User: The target is a carboxypeptidase regulatory-like domain-containing protein from Bacteroidota: MMNKYAVIFLVTLLPLFSCKKIEGEGGRSTIVGKVFMSDKSGNNQGEYFIPDYDVFIIYGEENDIYDEDMKTNFDGSFEFKNLREGTYTIYSYSEVSTNPSGLEPVFKTVTIGKKETVDIGTIEVSK

The starting binder is a nanobody: QVQLQESGGGLVQPGGSLRLSCAASGTTRPLRFMGWYRQAPGKERELVASIFGNDLILYAESVEGRFTISRDNVKNTLYLQMNSLKPEDTAMYYCRDFKYESWGQGTQVTVSS

How does it sit?

Advisor: Numbering each chain sequentially, the binder's F33, F52 and F98 cover a strand surface around the target's Y91, Y93, P105 and F107. The binder's R29, R32 and K99 meet an acidic target loop, E61 to D64, while its CDR2 reaches toward the target's T98 to G102 loop. All structures and outcomes here are computed, with no experiment to confirm them.

User: What do the binder edits G53L and F98V do?

Advisor: G53 has no steady contact, and F98 lies against target E104 and P105. Predicted binding is improved, making this the running best. L53 reaches target I65, while V98 touches P105 and F107. Giving a hydrophobic partner to I65 may help, though either edit could be responsible.

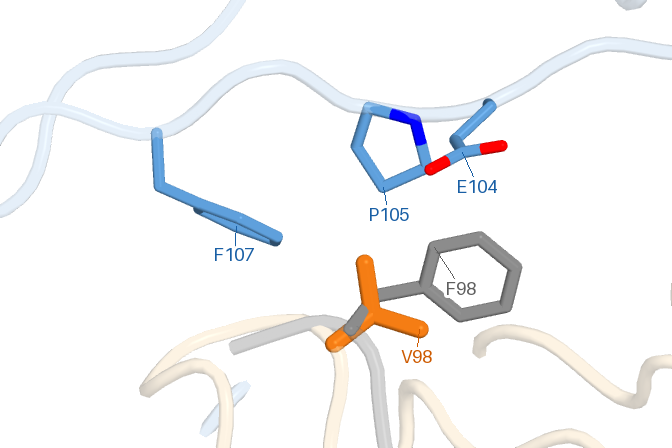
F98V beside target E104, P105 and F107, with the old side chain gray, the new one orange and target residues blue. These views use one predicted model apiece and draw its polar contacts as dashes; the text counts only contacts that most of the models share.

User: What about T28V with R29M?

Advisor: T28 grazes target E62, and R29 lies along E62 and forms a salt bridge with D64. This variant is less likely to bind, by the model, and is dropped. The pose shifts, V28 holds nothing steadily and M29 moves to target E61. Methionine offers the acidic loop neither charge nor a good hydrogen bond, which may explain the loss.

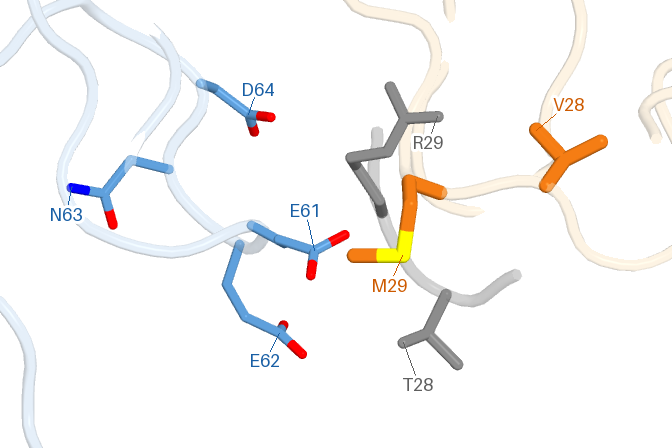
R29M and T28V with target E61 to D64.

User: And T28I, L58Y and Y100F?

Advisor: T28 is near target E62, L58 rests on G102, and Y100 brushes E61, T89 and T109. The design is predicted to bind more weakly, so the running best stands. Y58 spreads across target S97, N99, S101 and G102, but I28 and F100 find no steady partner, and R29 loses its salt bridge. Wider contact on one loop apparently fails to offset losses at the other.

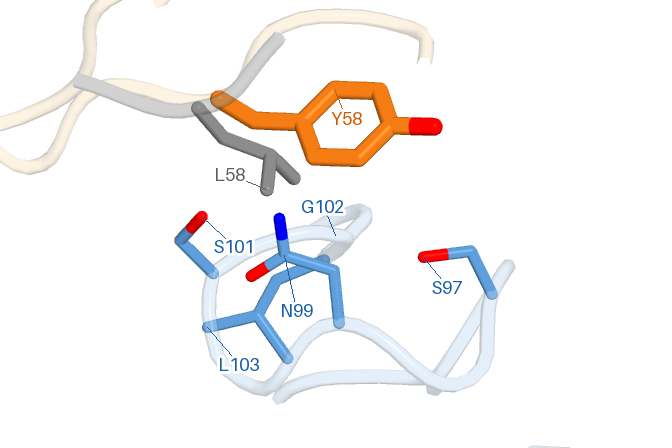
L58Y with target S97, N99 and S101 to L103.

User: How do R29H and F33H fare?

Advisor: R29 pairs with target D64, while F33 sits against D64, Y91, P105 and F107. Predicted binding is sharply reduced, and the edits are discarded. The model cannot place this binder reliably, so new contacts are unknown. Histidine is smaller and more polar than phenylalanine, plausibly a poor match for that hydrophobic patch.

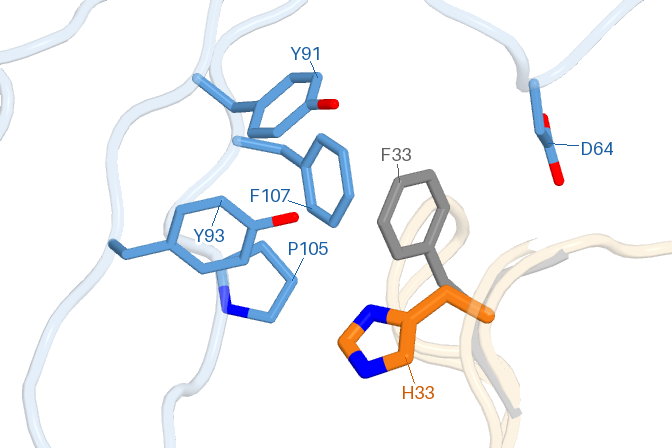
F33H overlaid on the earlier pose, with target Y91, P105 and F107.

User: Suppose the step is R29Y, L58N and Y100R.

Advisor: R29 contacts target E62 and D64, L58 touches G102, and Y100 makes only glancing contact. The model rates this more likely to bind, and it becomes the running best. Y29 lies on target E62 and N63, and N58 hydrogen-bonds to the L103 backbone. R100 takes over the salt bridge to target D64 and bonds to the E61 and E62 backbone. Both loops gain polar partners, a likely source of the improvement.

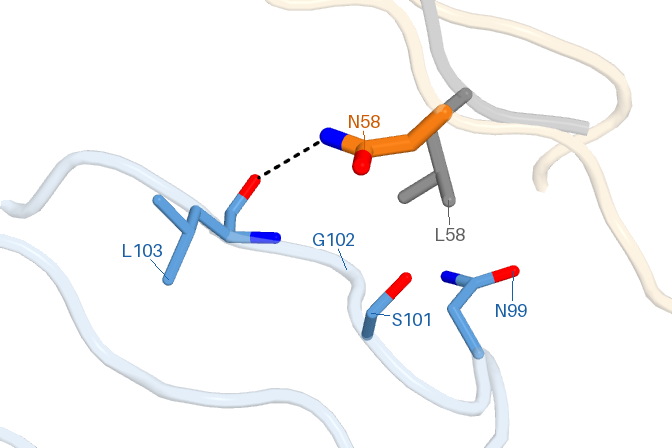
L58N with target N99 and S101 to L103.

User: What happens with R32Y, F33Y and F52V?

Advisor: R32 touches target D64 and I65, F33 fills the patch by Y91, and F52 covers P105. Binding is predicted to be much weaker, and nothing is kept. Y32 preserves the old contacts and V52 still reaches target P105. Y33 hydrogen-bonds to target Y91 and the D64 backbone but leaves P105. The new bonds may be poor compensation for lost hydrophobic packing.

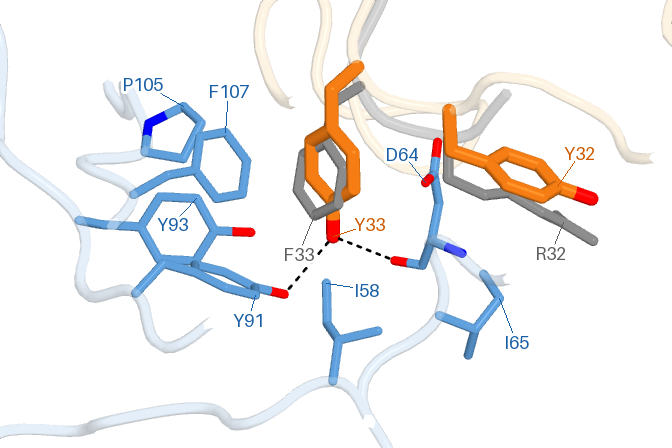
F33Y and R32Y with target D64, I65, Y91, P105 and F107.

User: And F33Y paired with Y29N?

Advisor: Y29 rests on target E62 and N63, and F33 spans D64, Y91, P105 and F107. This design is far less likely to bind, by the model, and is set aside. In a shifted pose, N29 bonds to the target's E62 backbone, and Y33 retains only P105 and F107. Two large losses now share F33Y, suggesting its hydroxyl fits badly, though it never appears alone.

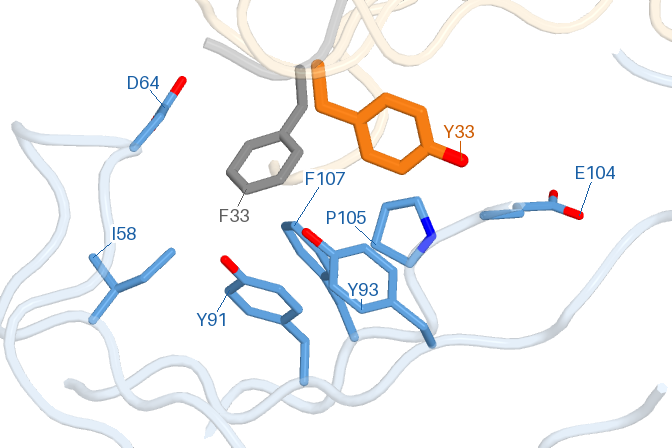
F33Y with target D64, Y91, P105 and F107.

User: What comes of L31K, N58S and Y59Q?

Advisor: L31 and Y59 only skim target D64 and N99 respectively, whereas N58 bonds to the L103 backbone. Predicted binding is greatly reduced, leaving the running best in place. The binder shifts, all three new side chains make marginal contact, and F33 slips off target D64 and Y91. Serine may be too short to replace asparagine's backbone bond.

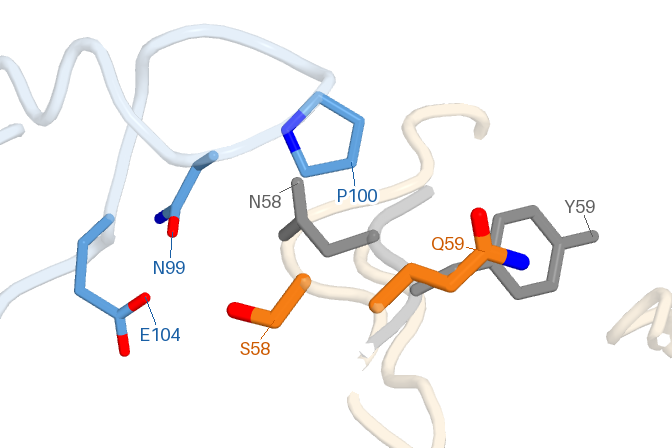
N58S and Y59Q with target N99, P100 and E104, the old binder overlaid on the new pose.

User: How about L31I, R32L and N54G?

Advisor: L31 grazes target D64, and N54 has no steady partner. R32 touches target D64 and I65, bonding to D64 through its own backbone. The variant is predicted to bind more tightly and is carried forward. L32 keeps those contacts, so they need no positive charge, and F52 gains target L103. I31 and G54 add no contacts, and these small changes leave the gain largely unexplained.

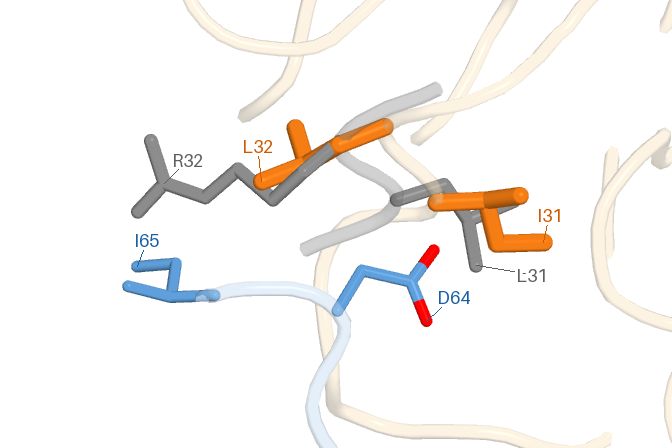
R32L and L31I with target D64 and I65.

User: What do F52V, I57Q and K99W do?

Advisor: F52 covers target L103 and P105, and I57 brushes N99. K99 forms a salt bridge with target D64, bonds to the N63 backbone and touches F107. Predicted binding falls steeply, so the edits are dropped. No dependable pose emerges. Tryptophan cannot supply lysine's charge and valine offers less surface than phenylalanine, so either could be costly.

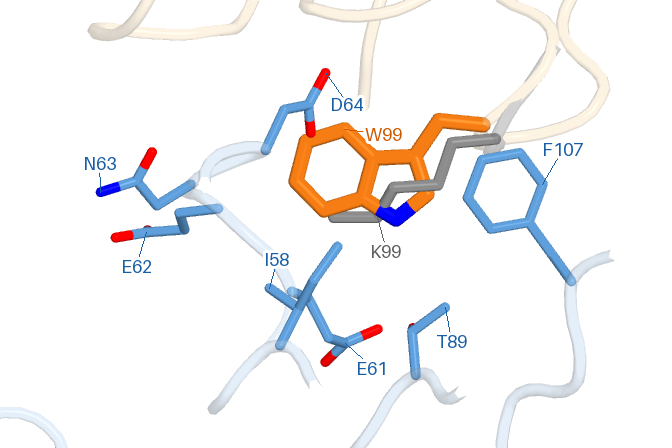
K99W overlaid on the earlier pose, with target N63, D64 and F107.

User: And Y29K with K99R?

Advisor: Y29 hydrogen-bonds to target E62 and touches N63, while K99 bridges to D64. Predicted binding is essentially unchanged, and the running best stays. K29 only rests against target E62. R99 keeps the salt bridge and adds bonds to target T89 and the G60 backbone. Either positive residue seems workable at 99, although a gain there could mask a loss at 29.

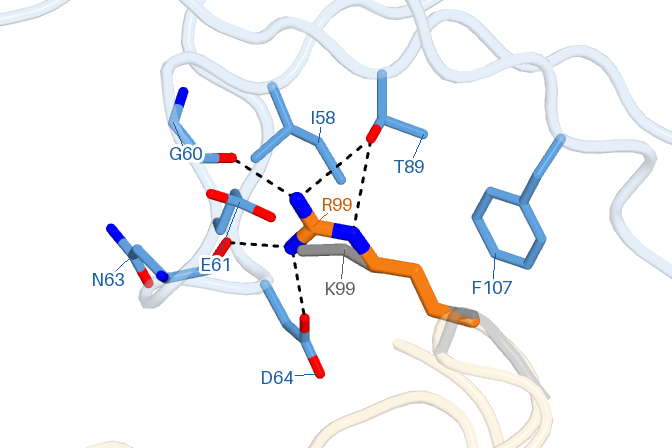
K99R with target G60, N63, D64, T89 and F107.

User: What about L56F and R100Y?

Advisor: L56 sits on target Y93 and L103, and R100 engages D64 and the E61 and E62 backbone. The model makes this much less likely to bind, and it is not kept. F56 has no steady contact, and Y100 holds only the target's E61 backbone. Losing both a hydrophobic contact and a salt bridge probably accounts for the drop.

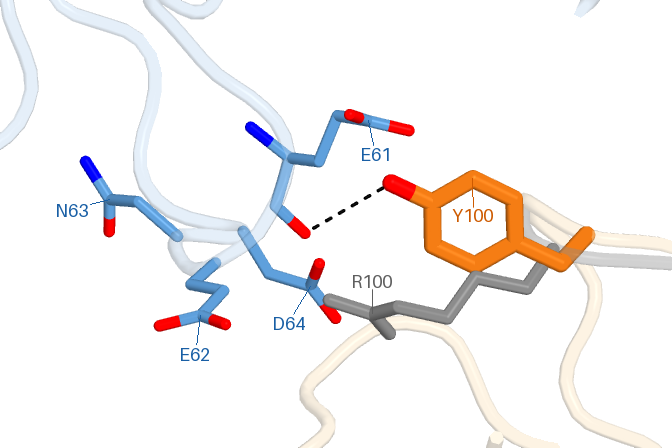
R100Y with target E61 to D64.

User: Suppose the edits are L32Q, F33G and N58R.

Advisor: L32 touches target D64 and I65, F33 occupies the Y91 patch, and N58 bonds to the L103 backbone. Far weaker binding is predicted, so the running best remains. The binder's placement is too uncertain to read contacts from. Glycine removes the central ring entirely, an obvious suspect, though the other edits may contribute.

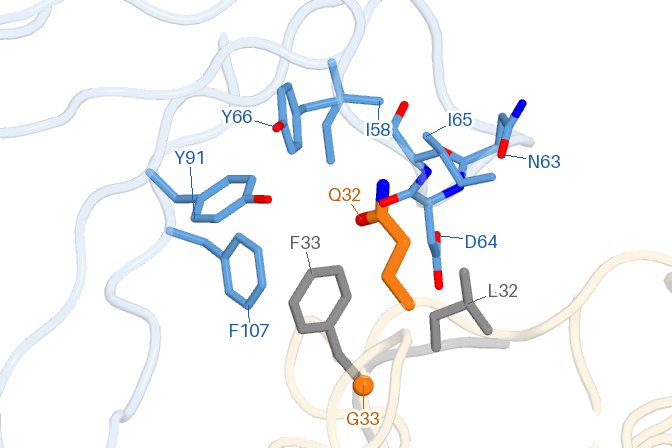
L32Q and F33G overlaid on the earlier pose, with target D64, I65, Y91 and F107.

User: How do F52W and K99Y fare?

Advisor: F52 lies over target L103 and P105, and K99 holds N63, D64 and F107. Predicted binding is heavily reduced, and both edits are discarded. The model settles on no reliable pose. Tyrosine removes the charge facing target D64, and tryptophan may be too bulky at 52.

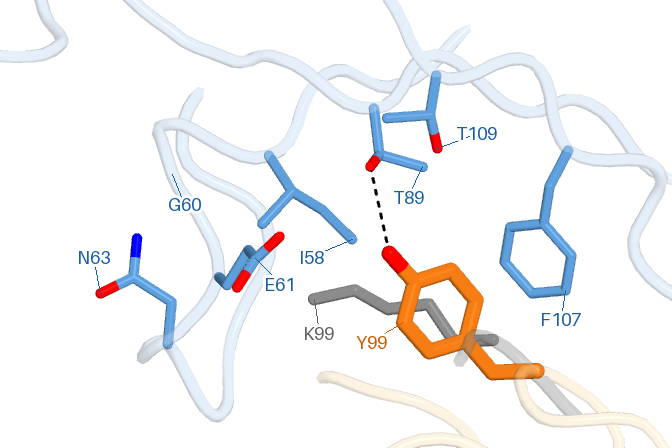
K99Y with target G60, E61, N63, T89 and F107.

User: And F52Y with V98L?

Advisor: F52 covers target L103 and P105, while V98 now just skims F107. This pair is predicted to bind more tightly, giving a new running best. Y52 keeps target P105 and hydrogen-bonds to E104, and L98 also reaches P105. The binder's I57 gains a backbone-to-backbone bond with target S101. Tyrosine plausibly suits a spot where a hydrophobic surface borders an acid, though leucine may share the credit.

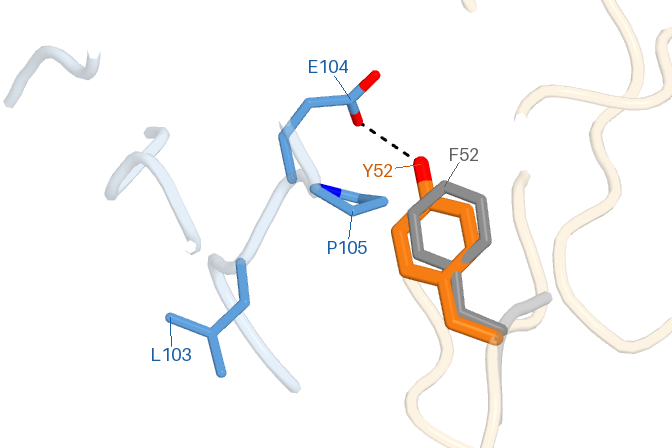
F52Y with target L103, E104 and P105.

User: What happens with F33L and Y59I?

Advisor: F33 contacts target D64, Y91, P105 and F107, and Y59 pairs its backbone with that of N99. By the model, binding becomes far less likely, so neither edit stays. L33 loses target Y91 and P105, and I59 only grazes N99. Hydrophobicity alone may not suffice at 33, but the lost backbone bond could matter too.

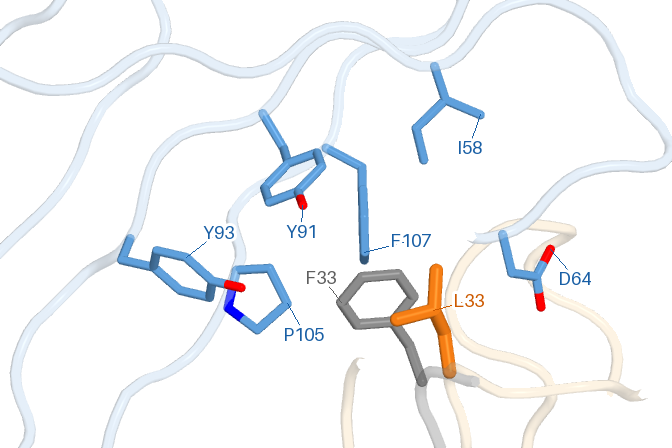
F33L with target D64, Y91, P105 and F107.

User: What about reverting two positions, with L53G and N58L?

Advisor: L53 lies against target I65 and Y66. N58 now bonds to target T98, S101 and the G102 and L103 backbone. Predicted binding is reduced, and the running best is retained. G53 loses its hold, L58 merely touches target L103, and I57 releases P100 and S101. Leucine's side chain cannot hydrogen-bond, which probably loosens this loop, alongside the packing lost at 53.

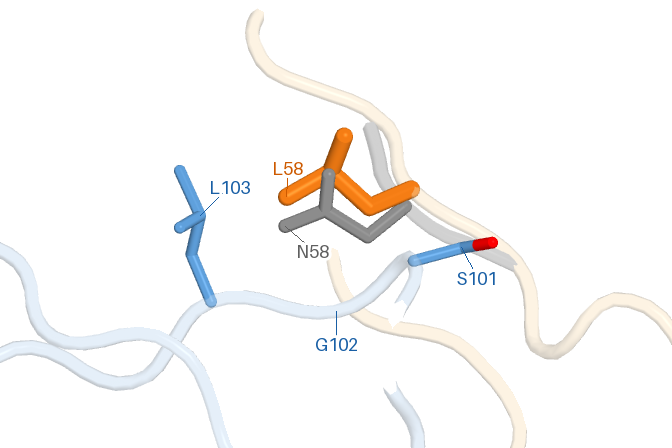
N58L with target S101 to L103, the old binder overlaid on the new pose.

User: And L32V, I57L and Y59T?

Advisor: L32 touches target D64 and I65, I57 holds P100 and S101, and Y59 bonds to N99. The variant is predicted to bind more weakly and is dropped. V32 no longer reaches target I65, L57 leaves P100, and T59 loses the backbone pairing. Side-chain length and branching may help position these backbones.

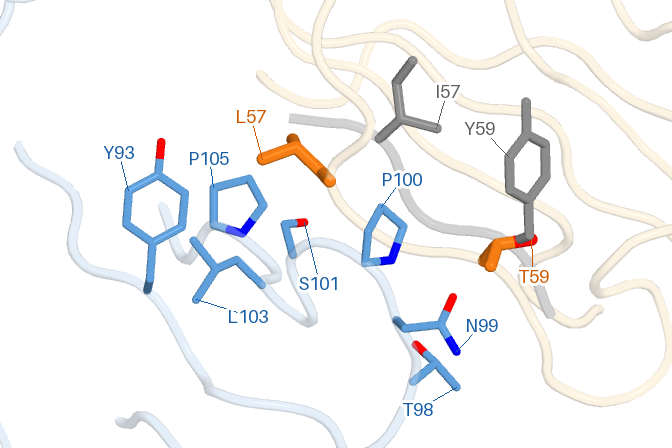
I57L and Y59T with target T98 to S101.

User: What do L32N, K99Y and R100K do?

Advisor: L32 contacts target D64 and I65, while K99 and R100 both bridge to D64 and bond to the neighboring backbone. Predicted binding is strongly reduced, and the edits are not kept. The pose shifts, with N32 bonding to the target's N63 backbone, Y99 settling on T89 and F107, and K100 finding no steady partner. Target D64 loses its salt bridges, a likely cause.

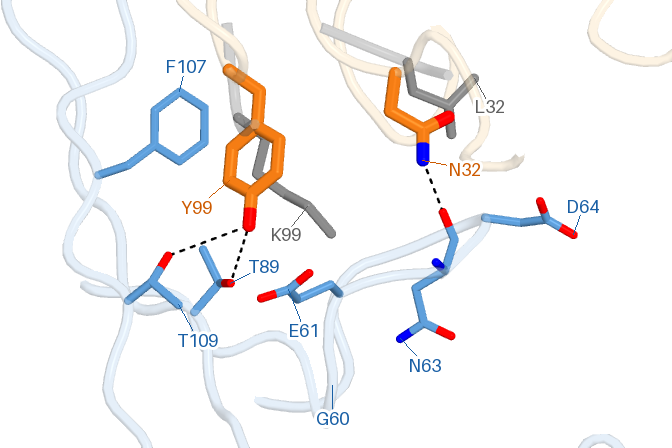
K99Y and L32N with target N63, D64, T89 and F107.

User: Which design is best overall?

Advisor: It carries R29Y, L31I, R32L, F52Y, G53L, N54G, L58N, F98L and Y100R. Its modelled interface is confident, and it is predicted to bind much more tightly than the start: QVQLQESGGGLVQPGGSLRLSCAASGTTYPILFMGWYRQAPGKERELVASIYLGDLINYAESVEGRFTISRDNVKNTLYLQMNSLKPEDTAMYYCRDLKRESWGQGTQVTVSS

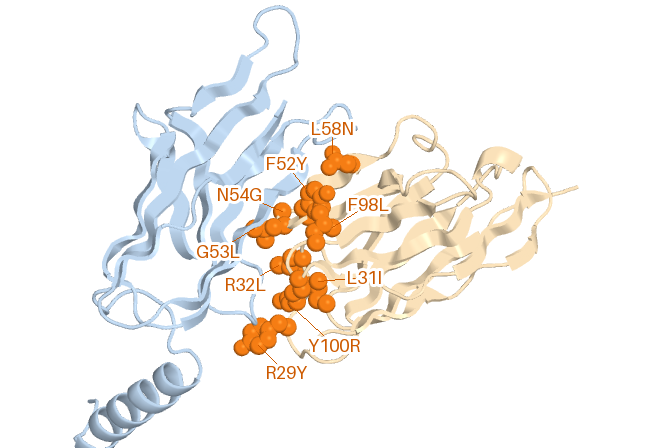
The whole final complex, with the target pale blue, the binder pale orange and side chains that differ from the start as orange spheres.

User: So what does this target want from a binder?

Advisor: The predictions favor phenylalanine at binder position 33, against target Y91, P105 and F107, flanked by Y52 bonding to E104 and L98 on P105. At the target's acidic loop, they favor lysine or arginine at binder position 99 and arginine at 100, with Y29 reaching target E62.

Leucines at binder positions 32, 53 and 56 suit target I65, Y66 and Y93. The target's T98 to L103 stretch favors the binder's N58 for side-chain hydrogen bonds, with I57 and Y59 pairing through their backbones.

The predictions argue against replacing the binder's F33, putting aromatics at 99 or 100, using valine or tryptophan at 52, or giving up N58. Every step combines edits, so these single-position preferences remain inferences.